Swapping side chains in a minibinder for a bacterial BRCT domain-containing protein

The target is a BRCT domain-containing protein from Gammaproteobacteria, possibly one portion of the full chain: MDIRYIIYVNAKGEVKSYELEDISENDIYIQAVHDGKLKTFRQDRVLFEGEDVVSLENEIQHLLKSGHIEVQKPKVKALLEVCFTGFSKKEKDELVQLAESMQCLVRKSVTTDLDVLCYGDNAGPSKMRDARNKSVLVINKVEFISMLNTGEIPNE

The starting design is a 67-residue minibinder with three helices: MTKEEMREKLRRLTQEILEAAEEAGREVLDYVLDMIEEIEEPFDPEDPVKYLVVYNNLKRLLKEVKR

This is the structural model for those sequences.
């Protein structure tokens, strides 16, 4: 298994070193695993490539002292957004507490940015249709709880 | 889902996005690469909800690129 060491300038302009494994690349980008996490790198932002990270540490310090590159940061949603419909007040309150404890953002309506509509027995057809028209995942309570615990998206 | 399965699903989805962006042109590809970098940042194979955030954001990006 091949290990590669790079020094990279990320989208925030930060200079960092990475030890990469499970590498797949072309002339434009590298996909690899770093510290157990999948990452995608632009080839044109790779500053150095080598086998000895210690020899590169001095280069990193020089780059940090010479300044930084600031790049406009893209806006990305931070939390999984879920809406609950068709539940009793007690059951909905319990689901909301669970979702928030797992750092989901609970929404009161089906917006275009909604990730999940979780429905109960009394769900009306209006919200169900809105979610399907907006390509929002529509799942029941059991599926929702399972998905949060496992990462498995139902029917995919 | 195992940590390896999470990584593989993200890799496949990212590849699909990049292939669509390559067909759309270099400016789109550069934009998509920057977006993917930011989207992937919170990924944590130990936290299924963080995986779901990343996966859903990538799905949205794919939809944007194919539009």
């Amino acid at each position: 298994m091949d290990i590669r060491y790079i020094i990279y300038v990320n989208a925030k302009g930060e200079v960092k070193s990475y030890e990469l494994e499970d590498i797949s690349e072309n002339d434009i980008y590298i996909q690899a695993v770093h510290d157990g996490k999948l990452k995608t790198f632009r080839q044109d932002r790779v500053l150095f490539e080598g086998e000895d990270v210690v020899s590169l540490e001095n280069e990193i310090q020089h780059l940090l002292k010479s300044g930084h590159i600031e790049v406009q940061k893209p806006k990305v949603k931070a939390l999984l957004e879920v809406c609950f419909t068709g539940f009793s007040k007690k059951e909905k309150d319990e689901l909301v507490q669970l979702a928030e404890s797992m750092q989901c953002l609970v929404r009161k309506s089906v917006t275009t940015d909604l990730d999940v509509l979780c429905y109960g027995d009394n769900a009306g057809p209006s919200k169900m249709r809105d979610a399907r028209n907006k390509s929002v995942l529509v799942i029941n309570k059991v599926e929702f709880i399972s998905m949060l615990n496992t990462g498995e998206i139902p029917n995919e | 889902m195992t940590k390896e399965e999470m990584r593989e699903k993200l890799r496949r989805l990212t590849q699909e996005i990049l292939e669509a962006a390559e067909e759309a042109g270099r400016e789109v590809l550069d934009y998509v690469l920057d977006m993917i970098e930011e989207i992937e940042e919170p990924f944590d194979p130990e936290d299924p909800v963080k995986y779901l955030v990343v996966y859903n954001n990538l799905k949205r990006l794919l939809k944007e690129v194919k539009r």

The site has two main parts. Binder helices 1 and 2 lie against a patch built largely from strands, where target Y8, I28, Y29 and L38 offer surface to pack against and target R42 and R45 supply positive charge. Helix 3 covers a hydrophobic patch around target L80, M147, L148 and I153, with target D115 and E156 at its edge.

Every structure and binding effect described here is a computational prediction, not a measurement. Each variant is made from the current lead, the best design so far, and compared with it.

Relative to the starting design, E37W in helix 2 is predicted to bind about the same. The glutamate hydrogen-bonds to target Y8 and the A11 backbone and forms a salt bridge with R45. Tryptophan instead lies against target Y8, N10, Y18, K39 and F41, while binder I36 and E40 lose some contact with target K39 and T40. The new packing seems only to repay what is lost, and the swap is not kept.

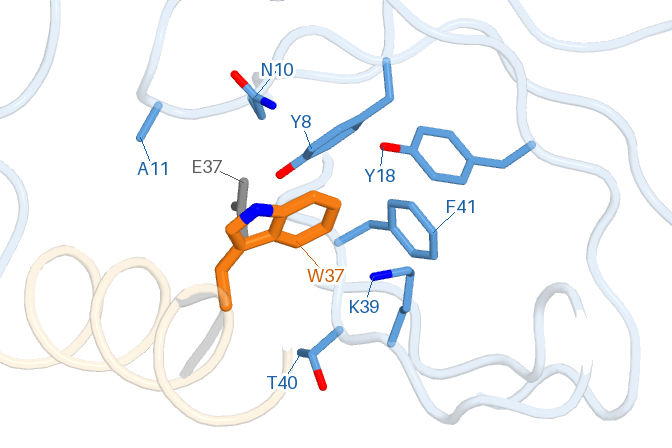
E37W near target Y8, N10, Y18 and F41, with the old side chain gray, the new one orange and target residues blue. The close-ups each come from a single predicted structure, whose polar contacts are dashed; the text counts only contacts that most of the models share.

Taken on its own, T14S in helix 1 appears neutral for predicted binding. Threonine only grazes target Q31 and T40. Serine, which keeps the hydroxyl but lacks the methyl group, hydrogen-bonds to Q31. Such a bond may gain little because it replaces bonds to water. The starting design remains the lead.

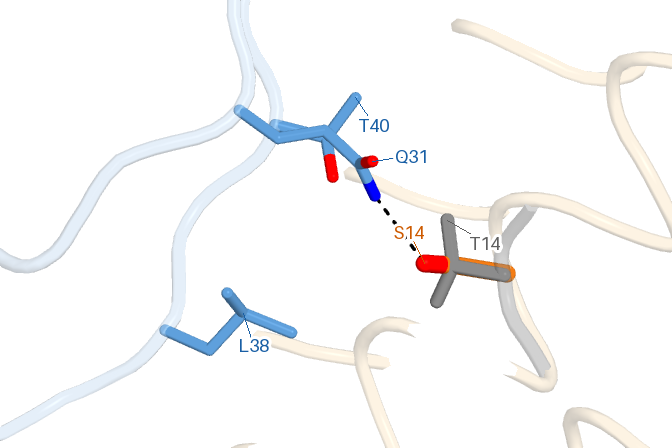
T14S beside target Q31, L38 and T40.

The R11Y/K63R variant seems, as modelled, to bind more strongly than the current lead. In helix 1, R11 bonds to target D22 and touches L38, whereas tyrosine gives up D22 and rests against Q31 and L38. In helix 3, the hydrogen bond from K63 to target S135 becomes a packing contact. Binder E22 also gains a hydrogen bond to target Y29. The flat ring may suit the strand surface, but neither swap can be credited separately. Both are carried forward.

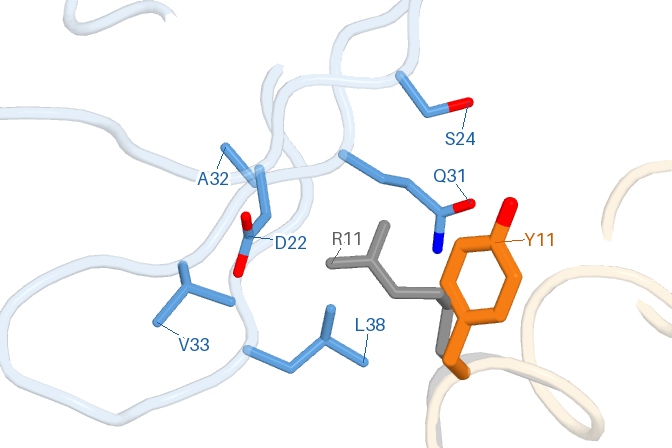
R11Y with target D22, Q31 and L38.

With R60S in helix 3, the computed grip on the target neither tightens nor loosens. Arginine bonds to the backbone of target D113 and pairs with D115, but also sits near the positive K77. Serine makes no lasting contact. Losing attraction and repulsion together may roughly cancel, and the lead keeps R60.

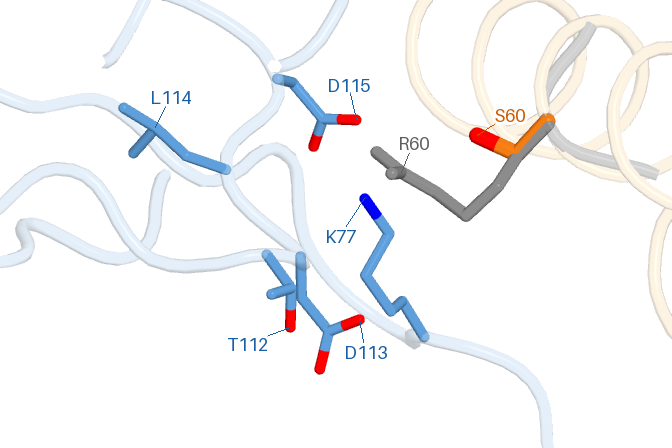
R60S near target K77, D113 and D115.

The M35R variant is predicted to associate less readily than the current lead. Methionine in helix 2 packs against target P74 and V76, while arginine only skims K75 and V76. Binder R63 also loses target S135. A positive side chain is plausibly a poor match for nonpolar residues flanking a lysine, and M35 stays.

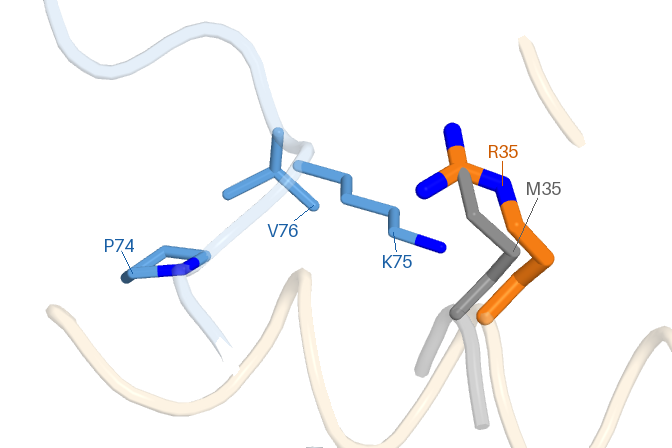
M35R beside target P74, K75 and V76.

Relative to the current lead, M1N probably leaves predicted binding unchanged. The binder's first residue trades packing against target E152 for contact with G151, including a hydrogen bond to its backbone. Binder K9 gains a salt bridge to target E152, and binder E40 loses its packing with target K39. The chain end seems to accept either arrangement, and the swap is left behind.

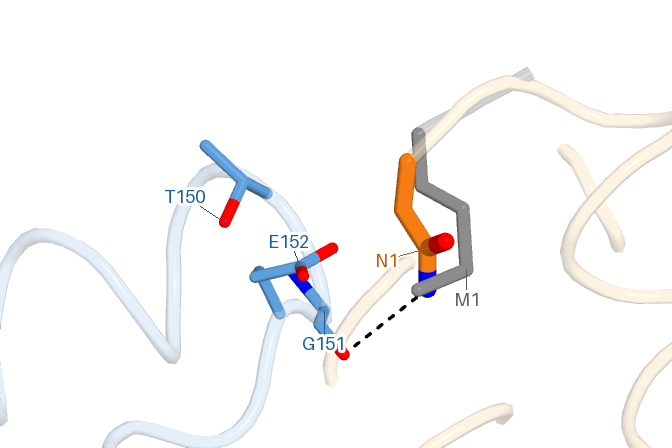
M1N with target T150, G151 and E152.

Made alone on the lead that now carries R11Y/K63R, E37W appears to favor predicted binding. Tryptophan again exchanges the glutamate's polar bonds for packing against target Y8, N10, Y18, K39 and F41. This time binder D34 also reaches target A11, and the backbone of binder F43 bonds to target K37, although binder Y11 and T14 lose contacts with target Q31. Since the ring has the same partners as before, the different outcome may come from how the rest of the binder settles. W37 joins the lead.

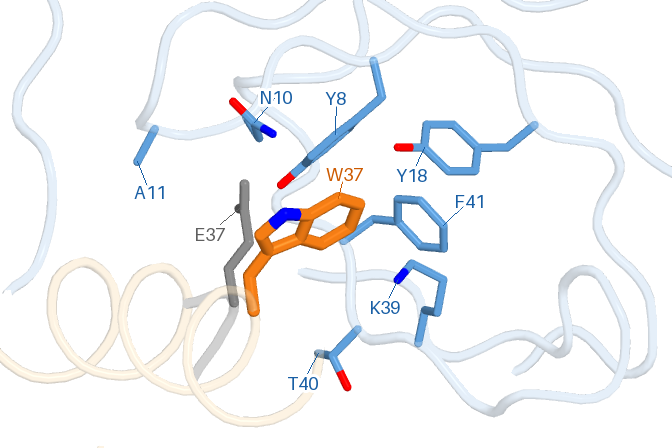
E37W among target Y8, N10, Y18, K39 and F41.

The P42D variant seems, in the model, to bind less strongly than the current lead. Proline at the end of helix 2 has no steady partner, and aspartate only brushes target K77 and A78. Binder W37 and E40 gain contacts around target K39 and T40, while binder E22 loses its bond to target Y29. An added charge without a firm partner may be the cost. Proline is retained.

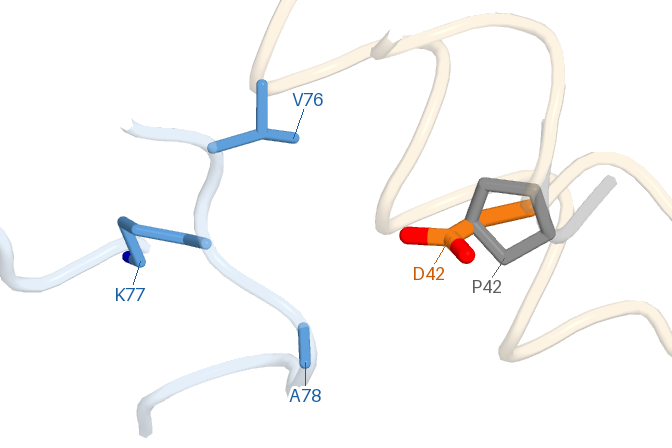
P42D near target V76, K77 and A78.

With D30Y in helix 2, the predicted grip loosens greatly. Aspartate packs against target R42 and forms a salt bridge with it, despite the nearby negative D44. Tyrosine finds no stable contact, and the whole binder shifts, losing links from its Q15, E22 and R26 to target Q31, Y29 and I28. The salt bridge may help hold this lead in position. The swap is dropped.

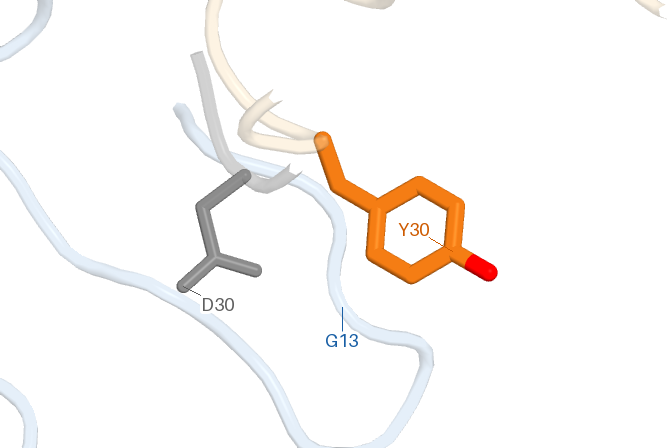
D30Y with target G13, the old binder laid onto the new pose.

The N57R variant is expected to associate more readily than the current lead. Asparagine in helix 3 hydrogen-bonds to the backbone of target K77, yet arginine hardly reaches A78, so the local contacts do not explain the gain. Elsewhere, binder M1, Y11 and I36 regain packing against target G151, Q31 and T40, while other contacts lapse. R57 is carried forward.

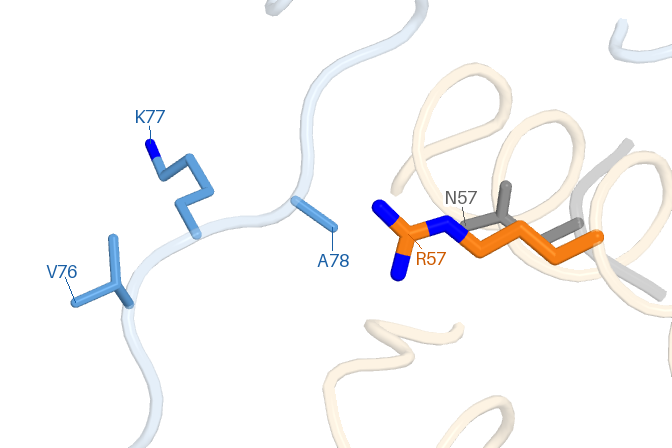
N57R beside target V76, K77 and A78.

Relative to the current lead, L29F in helix 2 is predicted to bind far worse. Leucine rests on target I28. Phenylalanine keeps that contact and adds target Y29, and binder R7 and Q15 gain contacts too. These changes do not account for the loss, though the larger, stiffer ring may fit awkwardly. Touching more of the target need not mean fitting it better, and L29 stays.

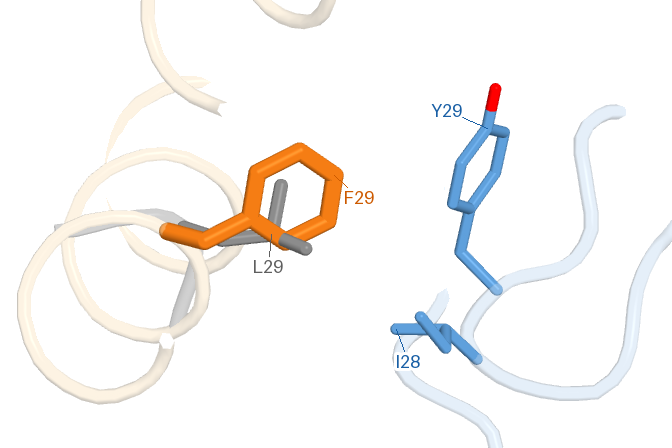
L29F against target I28 and Y29.

Taken on its own, R26Y in helix 2 appears to strongly disfavor modelled binding. Arginine packs against target I28, whereas tyrosine leaves it and makes only glancing contact with R42. Binder D30 also stops packing against target R42, and binder W37 loses its backbone bond to target K39 and its contact with Q72. Arginine's long, flexible stem may reach I28 in a way the ring cannot. The lead keeps R26.

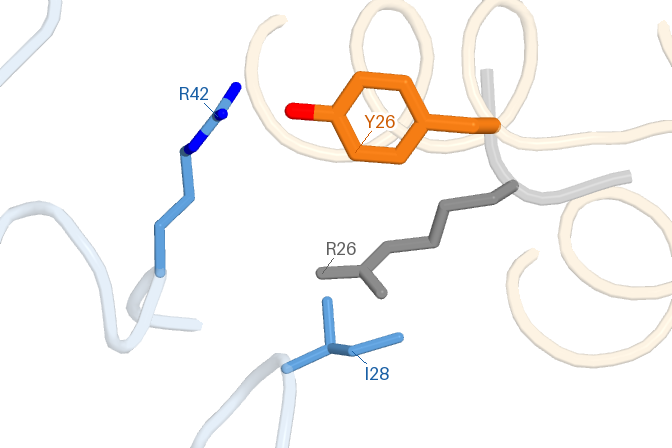
R26Y with target I28 and R42.

The L10V variant seems, by prediction, to bind less strongly than the current lead. Leucine in helix 1 only just reaches target L38, and the shorter valine has no consistent contact. Among other rearrangements, binder R7 and Y11 lose target G36 and Q31. Valine branches close to the backbone and is less comfortable in a helix, so the cost may lie in how the binder supports its own surface. L10 remains.

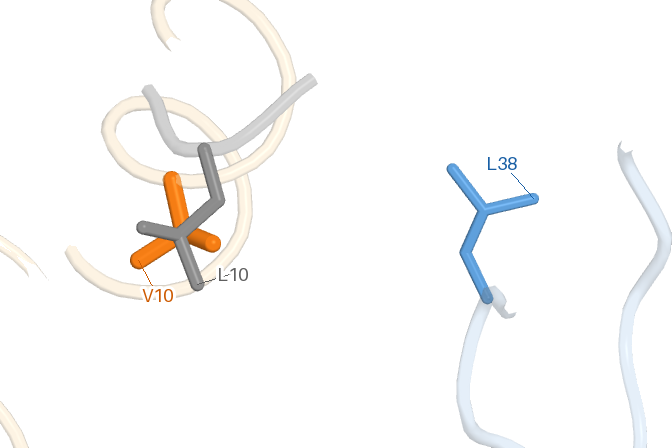
L10V near target L38.

With W37Q, the computed grip loosens sharply. Tryptophan in this lead lies against target Y8, N10, K39, F41 and Q72. Glutamine keeps only Y8 among these and adds a hydrogen bond to target Y18, while binder E41 loses its bond to target Q72. The polar bond apparently cannot replace the broad face of the ring, and the swap is discarded.

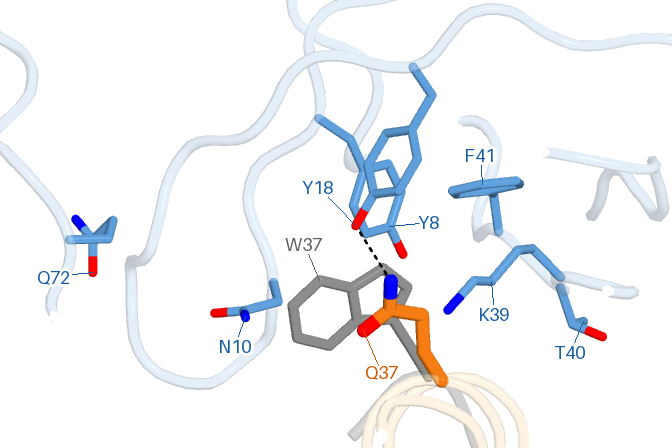
W37Q among target Y8, Y18, K39, F41 and Q72.

The W37E variant, which restores the starting residue, is predicted to associate far less readily than the current lead. Glutamate recovers its bonds to target Y8, A11 and R45 but gives up K39, F41 and Q72. Binder E38 and E41 also lose their links to target K75 and Q72. Glutamate and tryptophan are about equal in the starting design, so the surrounding interface seems to have come to depend on the ring. W37 stays.

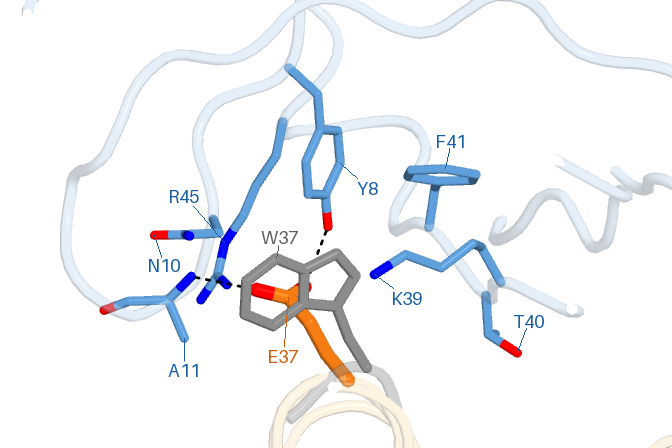
W37E with target Y8, N10, A11 and R45.

Relative to the current lead, which now includes R57, P42D is predicted to bind far better. Proline makes only faint contact with target K75 and A78. Aspartate forms a salt bridge with K75, packs against A78 and hydrogen-bonds to its backbone. Nearby, binder E40, E41 and P45 gain contacts with target T40, K77 and K37. Only N57R separates this variant from the earlier P42D variant, which suggests that it lets this region settle where the carboxylate has partners. D42 enters the lead.

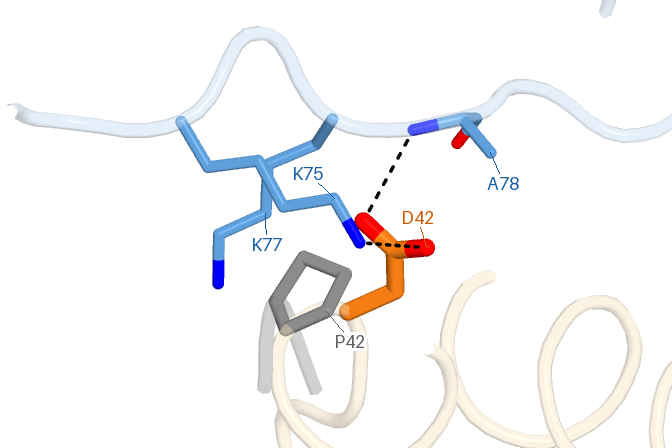
P42D beside target K75, K77 and A78.

By itself, L33F in helix 2 appears to weigh heavily against predicted binding. Leucine sits against target Y29 and R42, and phenylalanine spreads onto I28 and T40 as well. However, binder L29 loses target I28, and binder D30 stops packing against target R42. The ring probably crowds its neighbors out of place. L33 is retained.

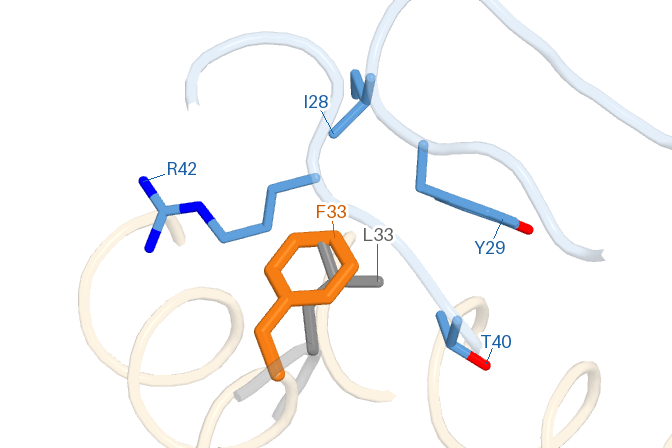
L33F among target I28, Y29, T40 and R42.

The T14S/D30Y variant seems, as modelled, to bind about as strongly as the current lead. Serine preserves the hydrogen bond that threonine makes to target Q31. Tyrosine gives up the salt bridge with target R42, but here it packs against I28 and R42 and removes the repulsion from D44. That packing, missing from the earlier D30Y variant, may compensate. Both the lead and position 14 differ between the two cases, so the tolerance cannot be assigned to T14S. Neither swap is kept.

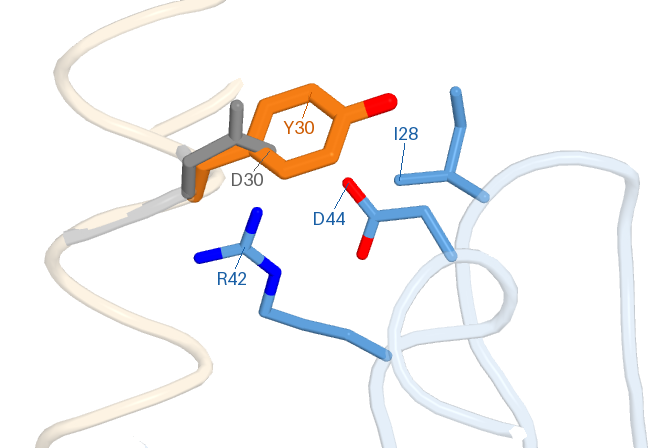
D30Y with target I28, R42 and D44.

The best design overall carries R11Y/E37W/P42D/N57R/K63R. Its interface is modelled with confidence, and it is predicted to bind far better than the starting design.

Its sequence is: MTKEEMREKLYRLTQEILEAAEEAGREVLDYVLDMIWEIEEDFDPEDPVKYLVVYNRLKRLLREVKR

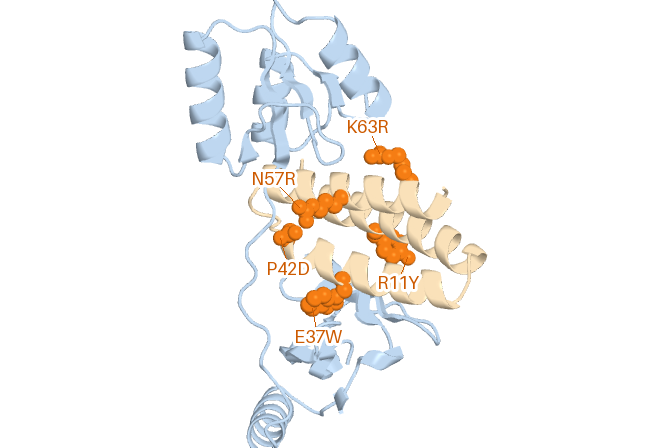
The whole final complex, with the target pale blue, the binder pale orange and the side chains that differ from the start as orange spheres.

Against this target, the predictions favor a binder whose helix 2 combines broad aromatic packing with well-placed acids. Tryptophan at binder position 37 covers target Y8, N10, K39, F41 and Q72, and once the interface has formed around it, glutamine and glutamate are poor substitutes. Aspartate at 42 is favored when it can reach target K75 and the A78 backbone, as it does with arginine at binder position 57. Binder D30, D34, E38 and E41 also pair with the target's basic residues, although tyrosine can be tolerated at 30 where it finds packing instead.

On either side, the predictions favor binder Y11 and R63, tested only as a pair, with the tyrosine against target Q31 and L38. Binder V49, L52, V53 and Y55 cover the hydrophobic patch around target L80 and I153, though no swap tests them. Binder positions 1, 14 and 60 tolerate the small polar residues tried.

The predictions argue against aromatic rings at binder positions 26, 29 and 33, where arginine, leucine and leucine fit the surface around target I28 and Y29. They also disfavor arginine in place of binder M35 and valine in place of binder L10. Because the same swap can fare differently as the lead changes, each of these preferences is most dependable in the sequence where it is seen.